Tuning a nanobody against a RelE/StbE family toxin

The target is a bacterial RelE/StbE family toxin, the toxic half of a toxin-antitoxin addiction module. The site is a mostly helical surface beside a strand, with hydrophobic side chains bordered by polar and charged ones.

Target sequence: MDSFDVIISPKALSQLNDYIDYLQYTLLNDQAAYNVWQDALETREQLSKVAGSLKFCAHPQLKKNGYRAIHFMRHRYLMLYRVEGTTAYVDAVYHQLQDYENTFADELKH

Starting binder, a 114-residue nanobody: QVQLVETGGGLVQPGGSLRLSCTASGFSLRFADATWYRQAPGKQRELVAVISARDGSTNYTDSVRGRFTISRDNTKNMVYLQMNSLKPEDTAVYYCNVELVDSWGQGTQVTVSS

This is the structural model for those sequences.
Amino acid sequence: MDSFDVIISPKALSQLNDYIDYLQYTLLNDQAAYNVWQDALETREQLSKVAGSLKFCAHPQLKKNGYRAIHFMRHRYLMLYRVEGTTAYVDAVYHQLQDYENTFADELKH
Amino acid sequence: QVQLVETGGGLVQPGGSLRLSCTASGFSLRFADATWYRQAPGKQRELVAVISARDGSTNYTDSVRGRFTISRDNTKNMVYLQMNSLKPEDTAVYYCNVELVDSWGQGTQVTVSS
Repeated sequence: MDSFDVIISPKALSQLNDYIDYLQYTLLNDQAAYNVWQDALETREQLSKVAGSLKFCAHPQLKKNGYRAIHFMRHRYLMLYRVEGTTAYVDAVYHQLQDYENTFADELKH
Repeated sequence: QVQLVETGGGLVQPGGSLRLSCTASGFSLRFADATWYRQAPGKQRELVAVISARDGSTNYTDSVRGRFTISRDNTKNMVYLQMNSLKPEDTAVYYCNVELVDSWGQGTQVTVSS
């Protein structure tokens, strides 16, 4: 079975933590926060199996740099990642409704 | 910004005790399972103890069972390893790790010697 090592960057983890904090401390919904954390674990596991098969992002700059997205299994979040060899590097996490491709592309210019 | 920092190591005689601490910054530990590993010179990093975020259950490698206790304090964003009845074979650099965090801290050296 082909599989990928998955590495979650500190930035991506911080973004995930911020979304979870919002659910728990602003919306006062501990169960939703827990469920999103569990979904992140499951999504990482799925990514280890499918990282080479998912479509590239549409934004030209992200596509040129090899970025793809994997959506969370049960929530409206996604991981932006790139593959090098047999390793998938998750460089960001966004909510699906954000303008995440433009936002991330702007960050890459730095 | 996301960091794990291990402290509490030192030099101790056989039979002694140490308490290691792992401080997380830049994210919250409350939902993450936490693990202590150790690495002796020339060996691969090995699992020592794990604590579940879900129910607080713990598990240990056989060589430390009954001597080491892993615990956590989510209000301080910390994980601990209480090490009792230390033996020379426990000499290693100790590292903490948590779910989804793929980086390692610098570790804390534990040396058990007469």

Numbering runs sequentially along each chain, with no antibody scheme. At the outset, the binder's CDR1 loop lies across target Leu13, Asn17, Asp21 and Trp37, while CDR3 reaches target Ile7, Leu41 and Arg44. All structures and binding effects here are computed predictions, not experimental measurements.

The first variant, p.Phe31His in CDR1, is predicted to strengthen binding. Histidine keeps the phenylalanine's packing against target Ala33, Tyr34 and Trp37, and its backbone hydrogen bond to Trp37. It gives up target Ile20 but hydrogen-bonds to Gln24, suggesting that a polar ring suits this partly polar spot. This becomes the current lead.

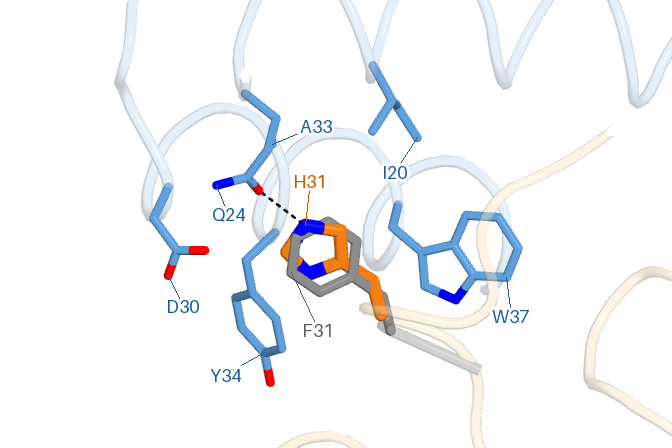
The p.Phe31His mutation, old side chain in gray and new in orange, with target Ile20, Gln24, Tyr34 and Trp37 in blue. These views use one predicted model apiece and draw its polar contacts as dashes; the text counts only contacts that most of the models share.

Adding p.Gly26Glu, also in CDR1, makes the modelled interaction much stronger. Glycine only grazed target Asn17, whereas glutamate rests against target Pro10. The interface shifts too: binder Gln1 meets target Ile7, and binder Arg30 trades a hydrogen bond to target Gln24 for packing on Asn17 and a salt bridge to Asp21. A side chain here may help seat the whole loop. The mutation is carried forward.

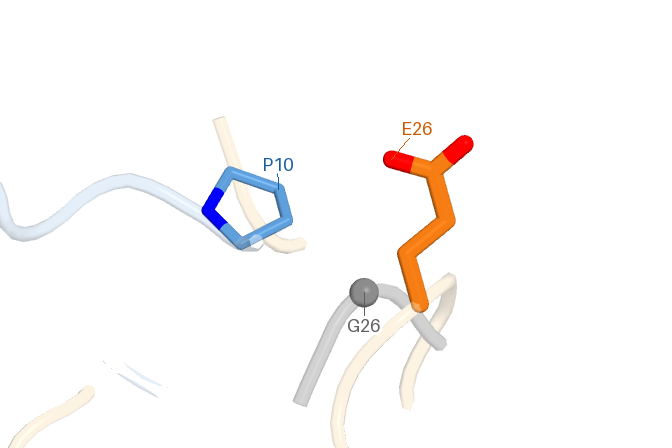
The p.Gly26Glu mutation beside target Pro10, with the old binder laid onto the new pose.

Combining p.His31Phe with p.Glu99Asp in CDR3 is predicted to weaken binding sharply. In the current lead, binder His31 now touches target Asn17 and hydrogen-bonds to Asp21, and phenylalanine does neither. The shorter Asp99 still lies against target Trp37 and Leu41 but loses glutamate's hydrogen bond to Trp37. Either mutation could be responsible, and neither is kept.

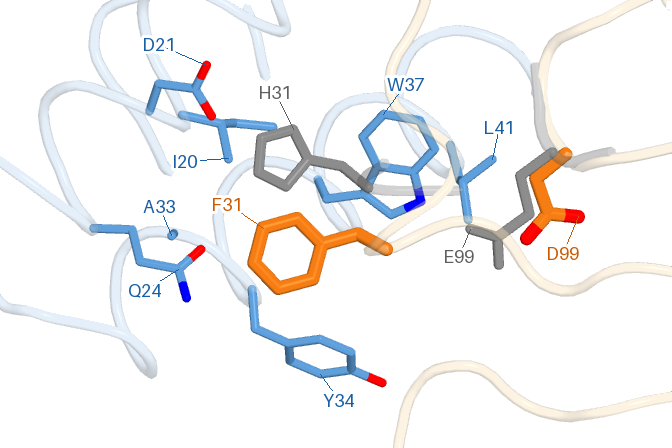
The p.His31Phe and p.Glu99Asp mutations among target Ile20, Asp21, Trp37 and Leu41.

With p.Arg30Gly in CDR1, the modelled interaction gets far weaker. Binder Arg30 lies along target Asn17 and forms salt bridges with Asp18 and Asp21. Glycine removes both the reach and the positive charge that suit this acidic patch. The variant cannot be placed reliably on the target, so its own contacts are unknown.

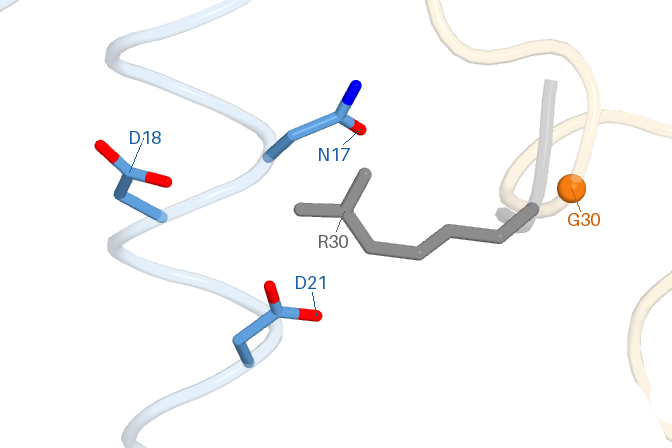
The p.Arg30Gly variant laid onto the earlier pose, near target Asn17, Asp18 and Asp21.

Serine at the same position, p.Arg30Ser, also greatly weakens predicted binding. Again no dependable pose emerges. Serine is polar and less flexible than glycine, so the likelier problem in both variants is the missing long, cationic side chain.

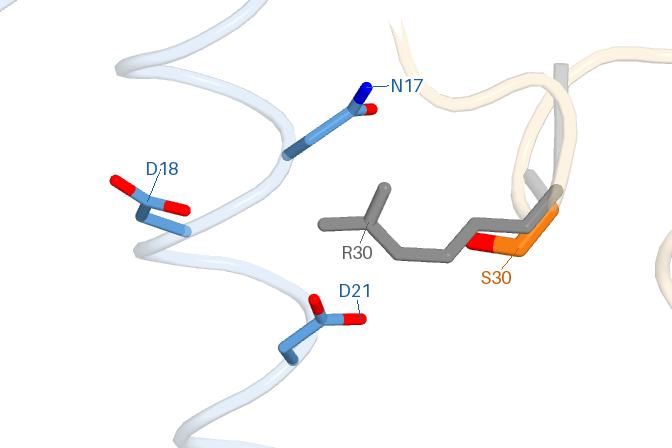
The p.Arg30Ser mutation with target Asn17, Asp18 and Asp21.

The CDR1 mutation p.Phe27Leu is predicted to weaken binding. Both side chains sit against target Leu13, so the direct contact does not explain the difference. Nearby, binder Arg30 leaves target Asn17 and binder His31 gains a hydrogen bond to target Gln24, hinting that the aromatic ring helps position the loop. Phe27 stays.

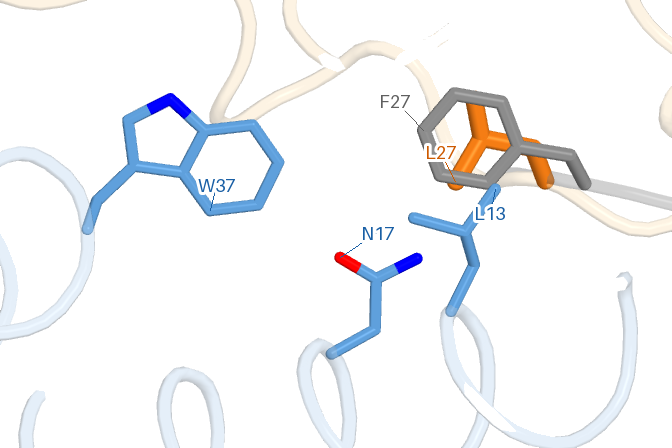
The p.Phe27Leu mutation with target Leu13, Asn17 and Trp37.

Pairing p.His31Phe with p.Arg54Ile in CDR2 leaves the modelled interaction much weaker. In the current lead, binder Arg54 hydrogen-bonds to target Gln31 and leans on Tyr34. Neither new side chain can form hydrogen bonds, which may matter, but the variant's placement is uncertain and the two effects cannot be separated.

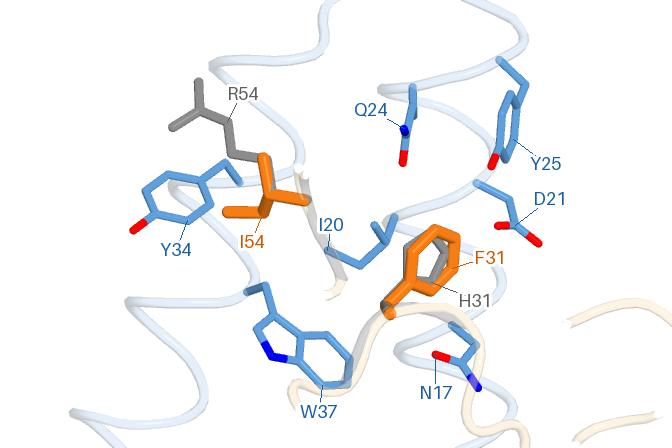
The p.His31Phe and p.Arg54Ile variant laid onto the earlier pose, with target Asn17, Asp21, Tyr34 and Trp37.

Reversing a charge with p.Arg30Asp brings a large drop in predicted binding. No trustworthy pose results, but in the lead's arrangement the new carboxylate would face target Asp18 and Asp21. Repulsion plausibly adds to the cost of the lost salt bridges, and the binder keeps Arg30.

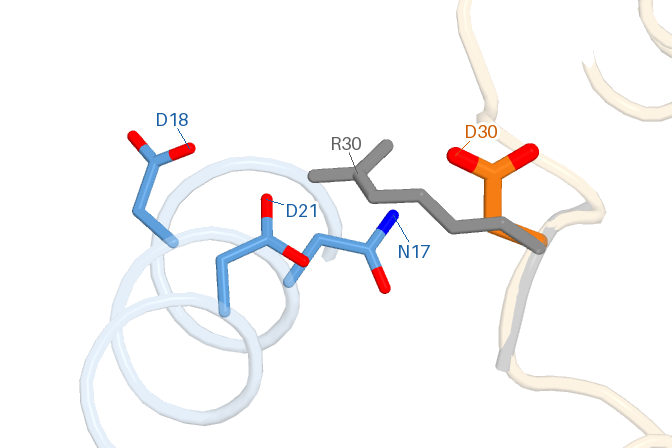
The p.Arg30Asp variant laid onto the earlier pose, beside target Asn17, Asp18 and Asp21.

Together, p.Leu29Ile in CDR1 and p.Asp102Ser in CDR3 are predicted to strengthen binding. Binder residue 29 has no consistent target contact before or after. Binder Asp102 formed a salt bridge with target Arg44 but also sat near the like charge of target Asp5. Serine instead hydrogen-bonds to the backbone of target Val6. Relief of repulsion is a reasonable explanation, though Ile29 could contribute by shaping its loop. Both mutations join the current lead.

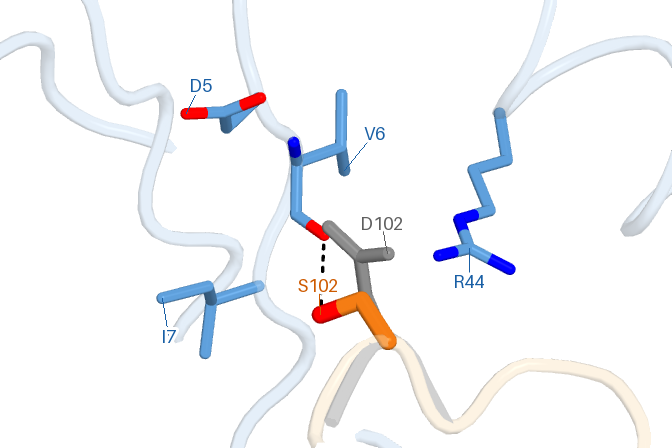
The p.Asp102Ser mutation with target Asp5, Val6, Ile7 and Arg44.

On that background, p.Ser102Phe makes the modelled interaction weaker. The ring settles against target Arg44, and the hydrogen bond to target Val6 disappears. Either the added bulk or the missing bond could account for this.

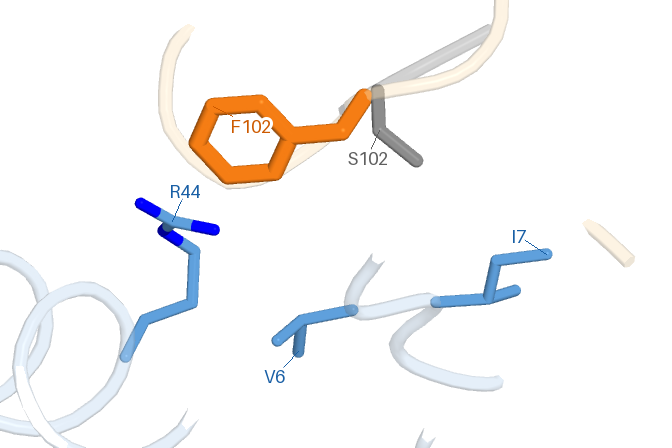
The p.Ser102Phe mutation near target Val6, Ile7 and Arg44.

With p.Ser102Ala, predicted binding is essentially unchanged. Alanine also lacks the hydrogen bond and only brushes target Val6. That bond therefore seems to be worth little, making bulk the likelier trouble with phenylalanine. The current lead retains serine.

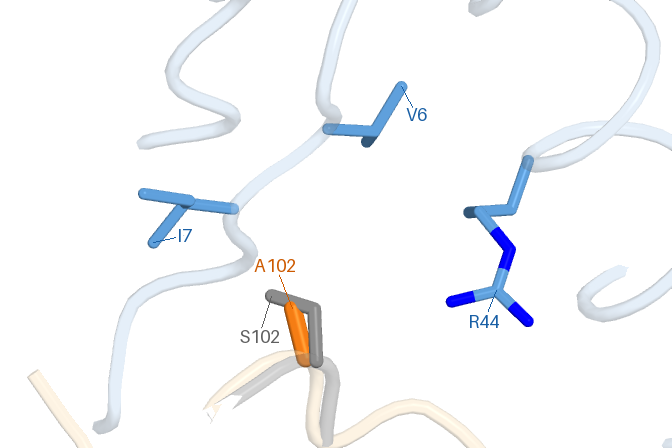
The p.Ser102Ala mutation near target Val6, Ile7 and Arg44.

Made alone, p.His31Phe is predicted to weaken binding greatly. Phenylalanine packs among target Ile20, Ala33, Tyr34 and Trp37 but cannot hydrogen-bond to Asp21. Farther away, binder Glu26 and Gln1 come off target Pro10 and Ile7, respectively. This isolates the value of binder His31, whose polar ring appears to hold the loop in a favorable position.

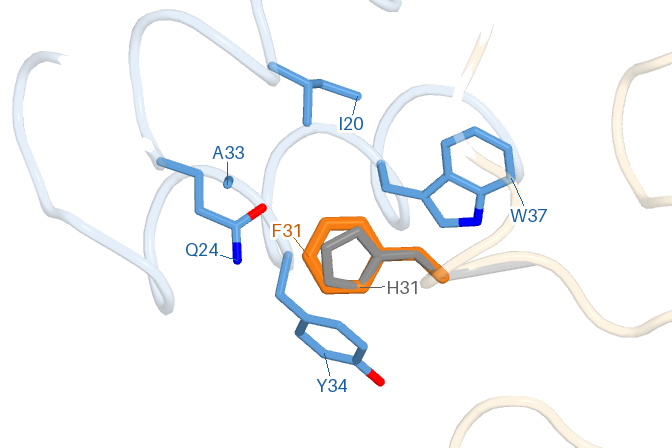
The p.His31Phe mutation with target Ile20, Ala33, Tyr34 and Trp37, the old binder laid onto the new pose.

Another reversion, p.Glu26Gly, makes the modelled interaction far weaker. Packing on target Pro10 gives way to a glancing touch on Asn17. Binder Gln1 also leaves target Ile7, binder Arg30 leaves target Asn17, and binder Arg54 loses the salt bridge it makes to target Asp30 in the current lead. Position 26 again seems to influence the wider interface.

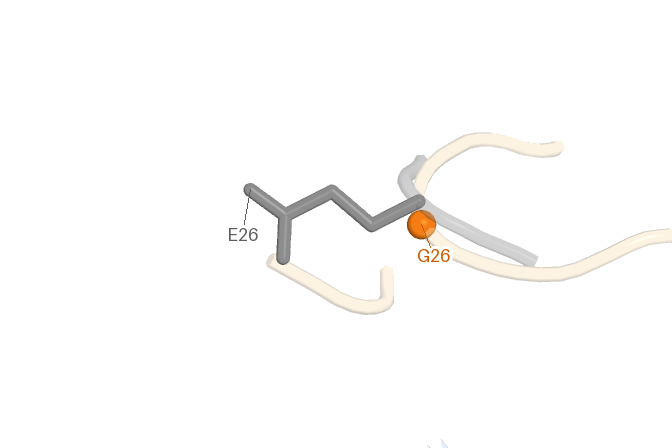
The p.Glu26Gly mutation, with the old binder laid onto the new pose and no target residue close enough to draw.

The variant carrying p.Glu26Asp and p.Ala32Val, both in CDR1, shows a steep fall in predicted binding. Its pose is too uncertain to read. Aspartate may be too short to reach target Pro10, or branched valine may crowd target Trp37 where alanine fitted. Neither mutation is tested alone, so the cause remains open.

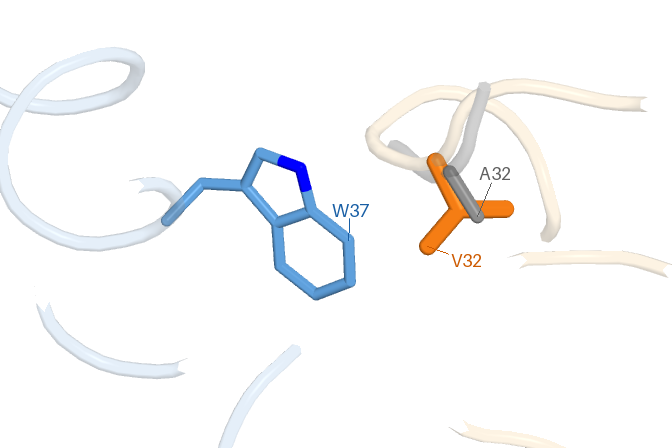
The p.Ala32Val mutation beside target Trp37.

Introducing p.Ser28Leu in CDR1 with p.Arg54Thr is predicted to weaken binding. Binder residue 28 keeps its hydrogen bond to target Asn17, which it makes through its backbone. Threonine still touches target Tyr34 but loses arginine's salt bridge to target Asp30 and hydrogen bond to Gln31. Those losses offer an explanation, although a cost from leucine cannot be excluded.

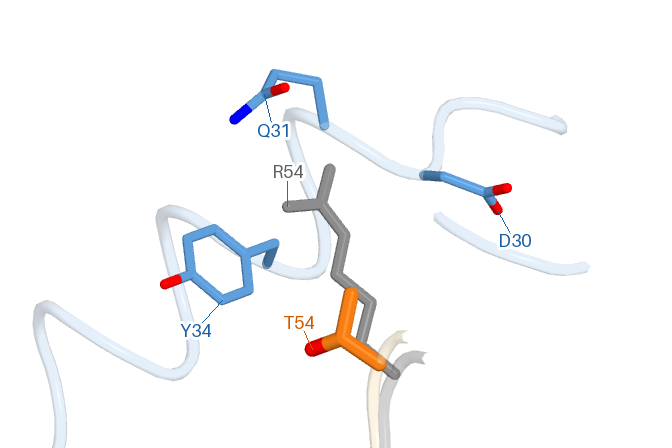
The p.Arg54Thr mutation with target Asp30, Gln31 and Tyr34.

After p.Glu26Tyr, the modelled interaction is about as strong as before. Tyrosine rests on target Pro10 as glutamate did, though binder Gln1 loses touch with target Ile7. Since such different side chains perform alike, reaching the proline probably matters more than carrying a charge. Glu26 remains in the current lead.

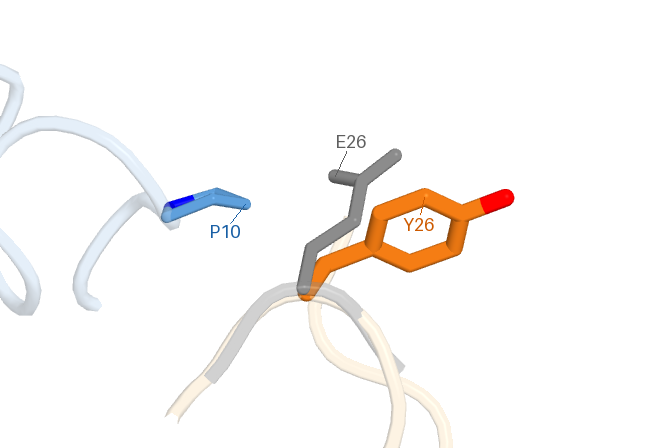
The p.Glu26Tyr mutation beside target Pro10.

Combining p.His31Ser with p.Arg54Leu weakens predicted binding by a wide margin. No reliable complex emerges. Serine lacks the ring that lay against target Ile20 and Trp37, and leucine cannot make arginine's polar contacts with target Asp30 and Gln31. Either change, or both, may be at fault.

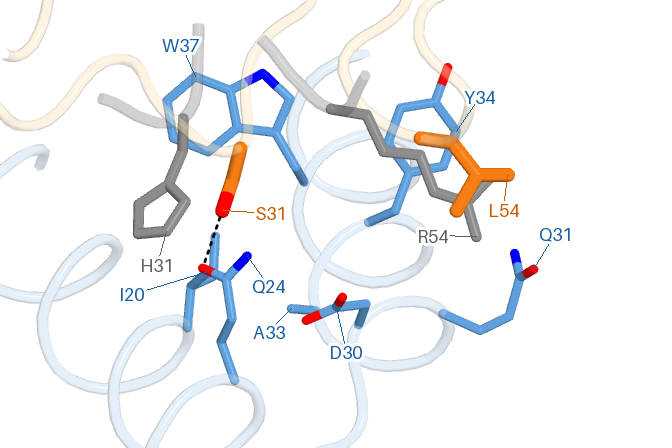
The p.His31Ser and p.Arg54Leu mutations with target Ile20, Asp30, Gln31, Tyr34 and Trp37.

The best design overall carries p.Gly26Glu, p.Leu29Ile, p.Phe31His and p.Asp102Ser. It is predicted to bind much more strongly than the starting nanobody, with a confidently modelled interface.

Final sequence: QVQLVETGGGLVQPGGSLRLSCTASEFSIRHADATWYRQAPGKQRELVAVISARDGSTNYTDSVRGRFTISRDNTKNMVYLQMNSLKPEDTAVYYCNVELVSSWGQGTQVTVSS

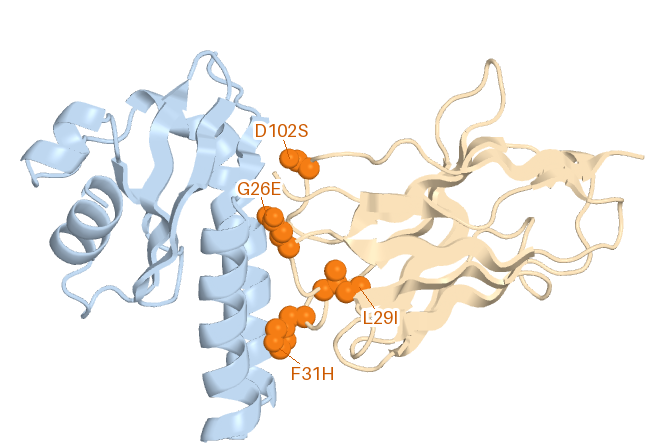
The final complex, with the target in pale blue, the binder in pale orange and side chains that differ from the start as orange spheres.

The predictions favor a binder that surrounds hydrophobic packing with well-matched polar contacts. In CDR1, that means Arg30 facing the acidic patch around target Asp21, and His31 lying against target Ile20 and Trp37 while hydrogen-bonding to Asp21. Binder position 26 does best with a side chain that reaches target Pro10, as glutamate and tyrosine do, and position 27 prefers phenylalanine to leucine against target Leu13. At binder position 102, small and neutral is favored.

Other positions have less direct support. Binder Leu100 nestles among target Ile8, Leu13, Trp37 and Leu41 but is never varied. Binder Ala32 and Glu99 at target Trp37, and binder Arg54 at target Asp30 and Gln31, change only alongside other mutations, so keeping them is the cautious choice. The predictions argue against a short or acidic residue at binder position 30, phenylalanine at 31, glycine at 26 and a bulky ring at 102.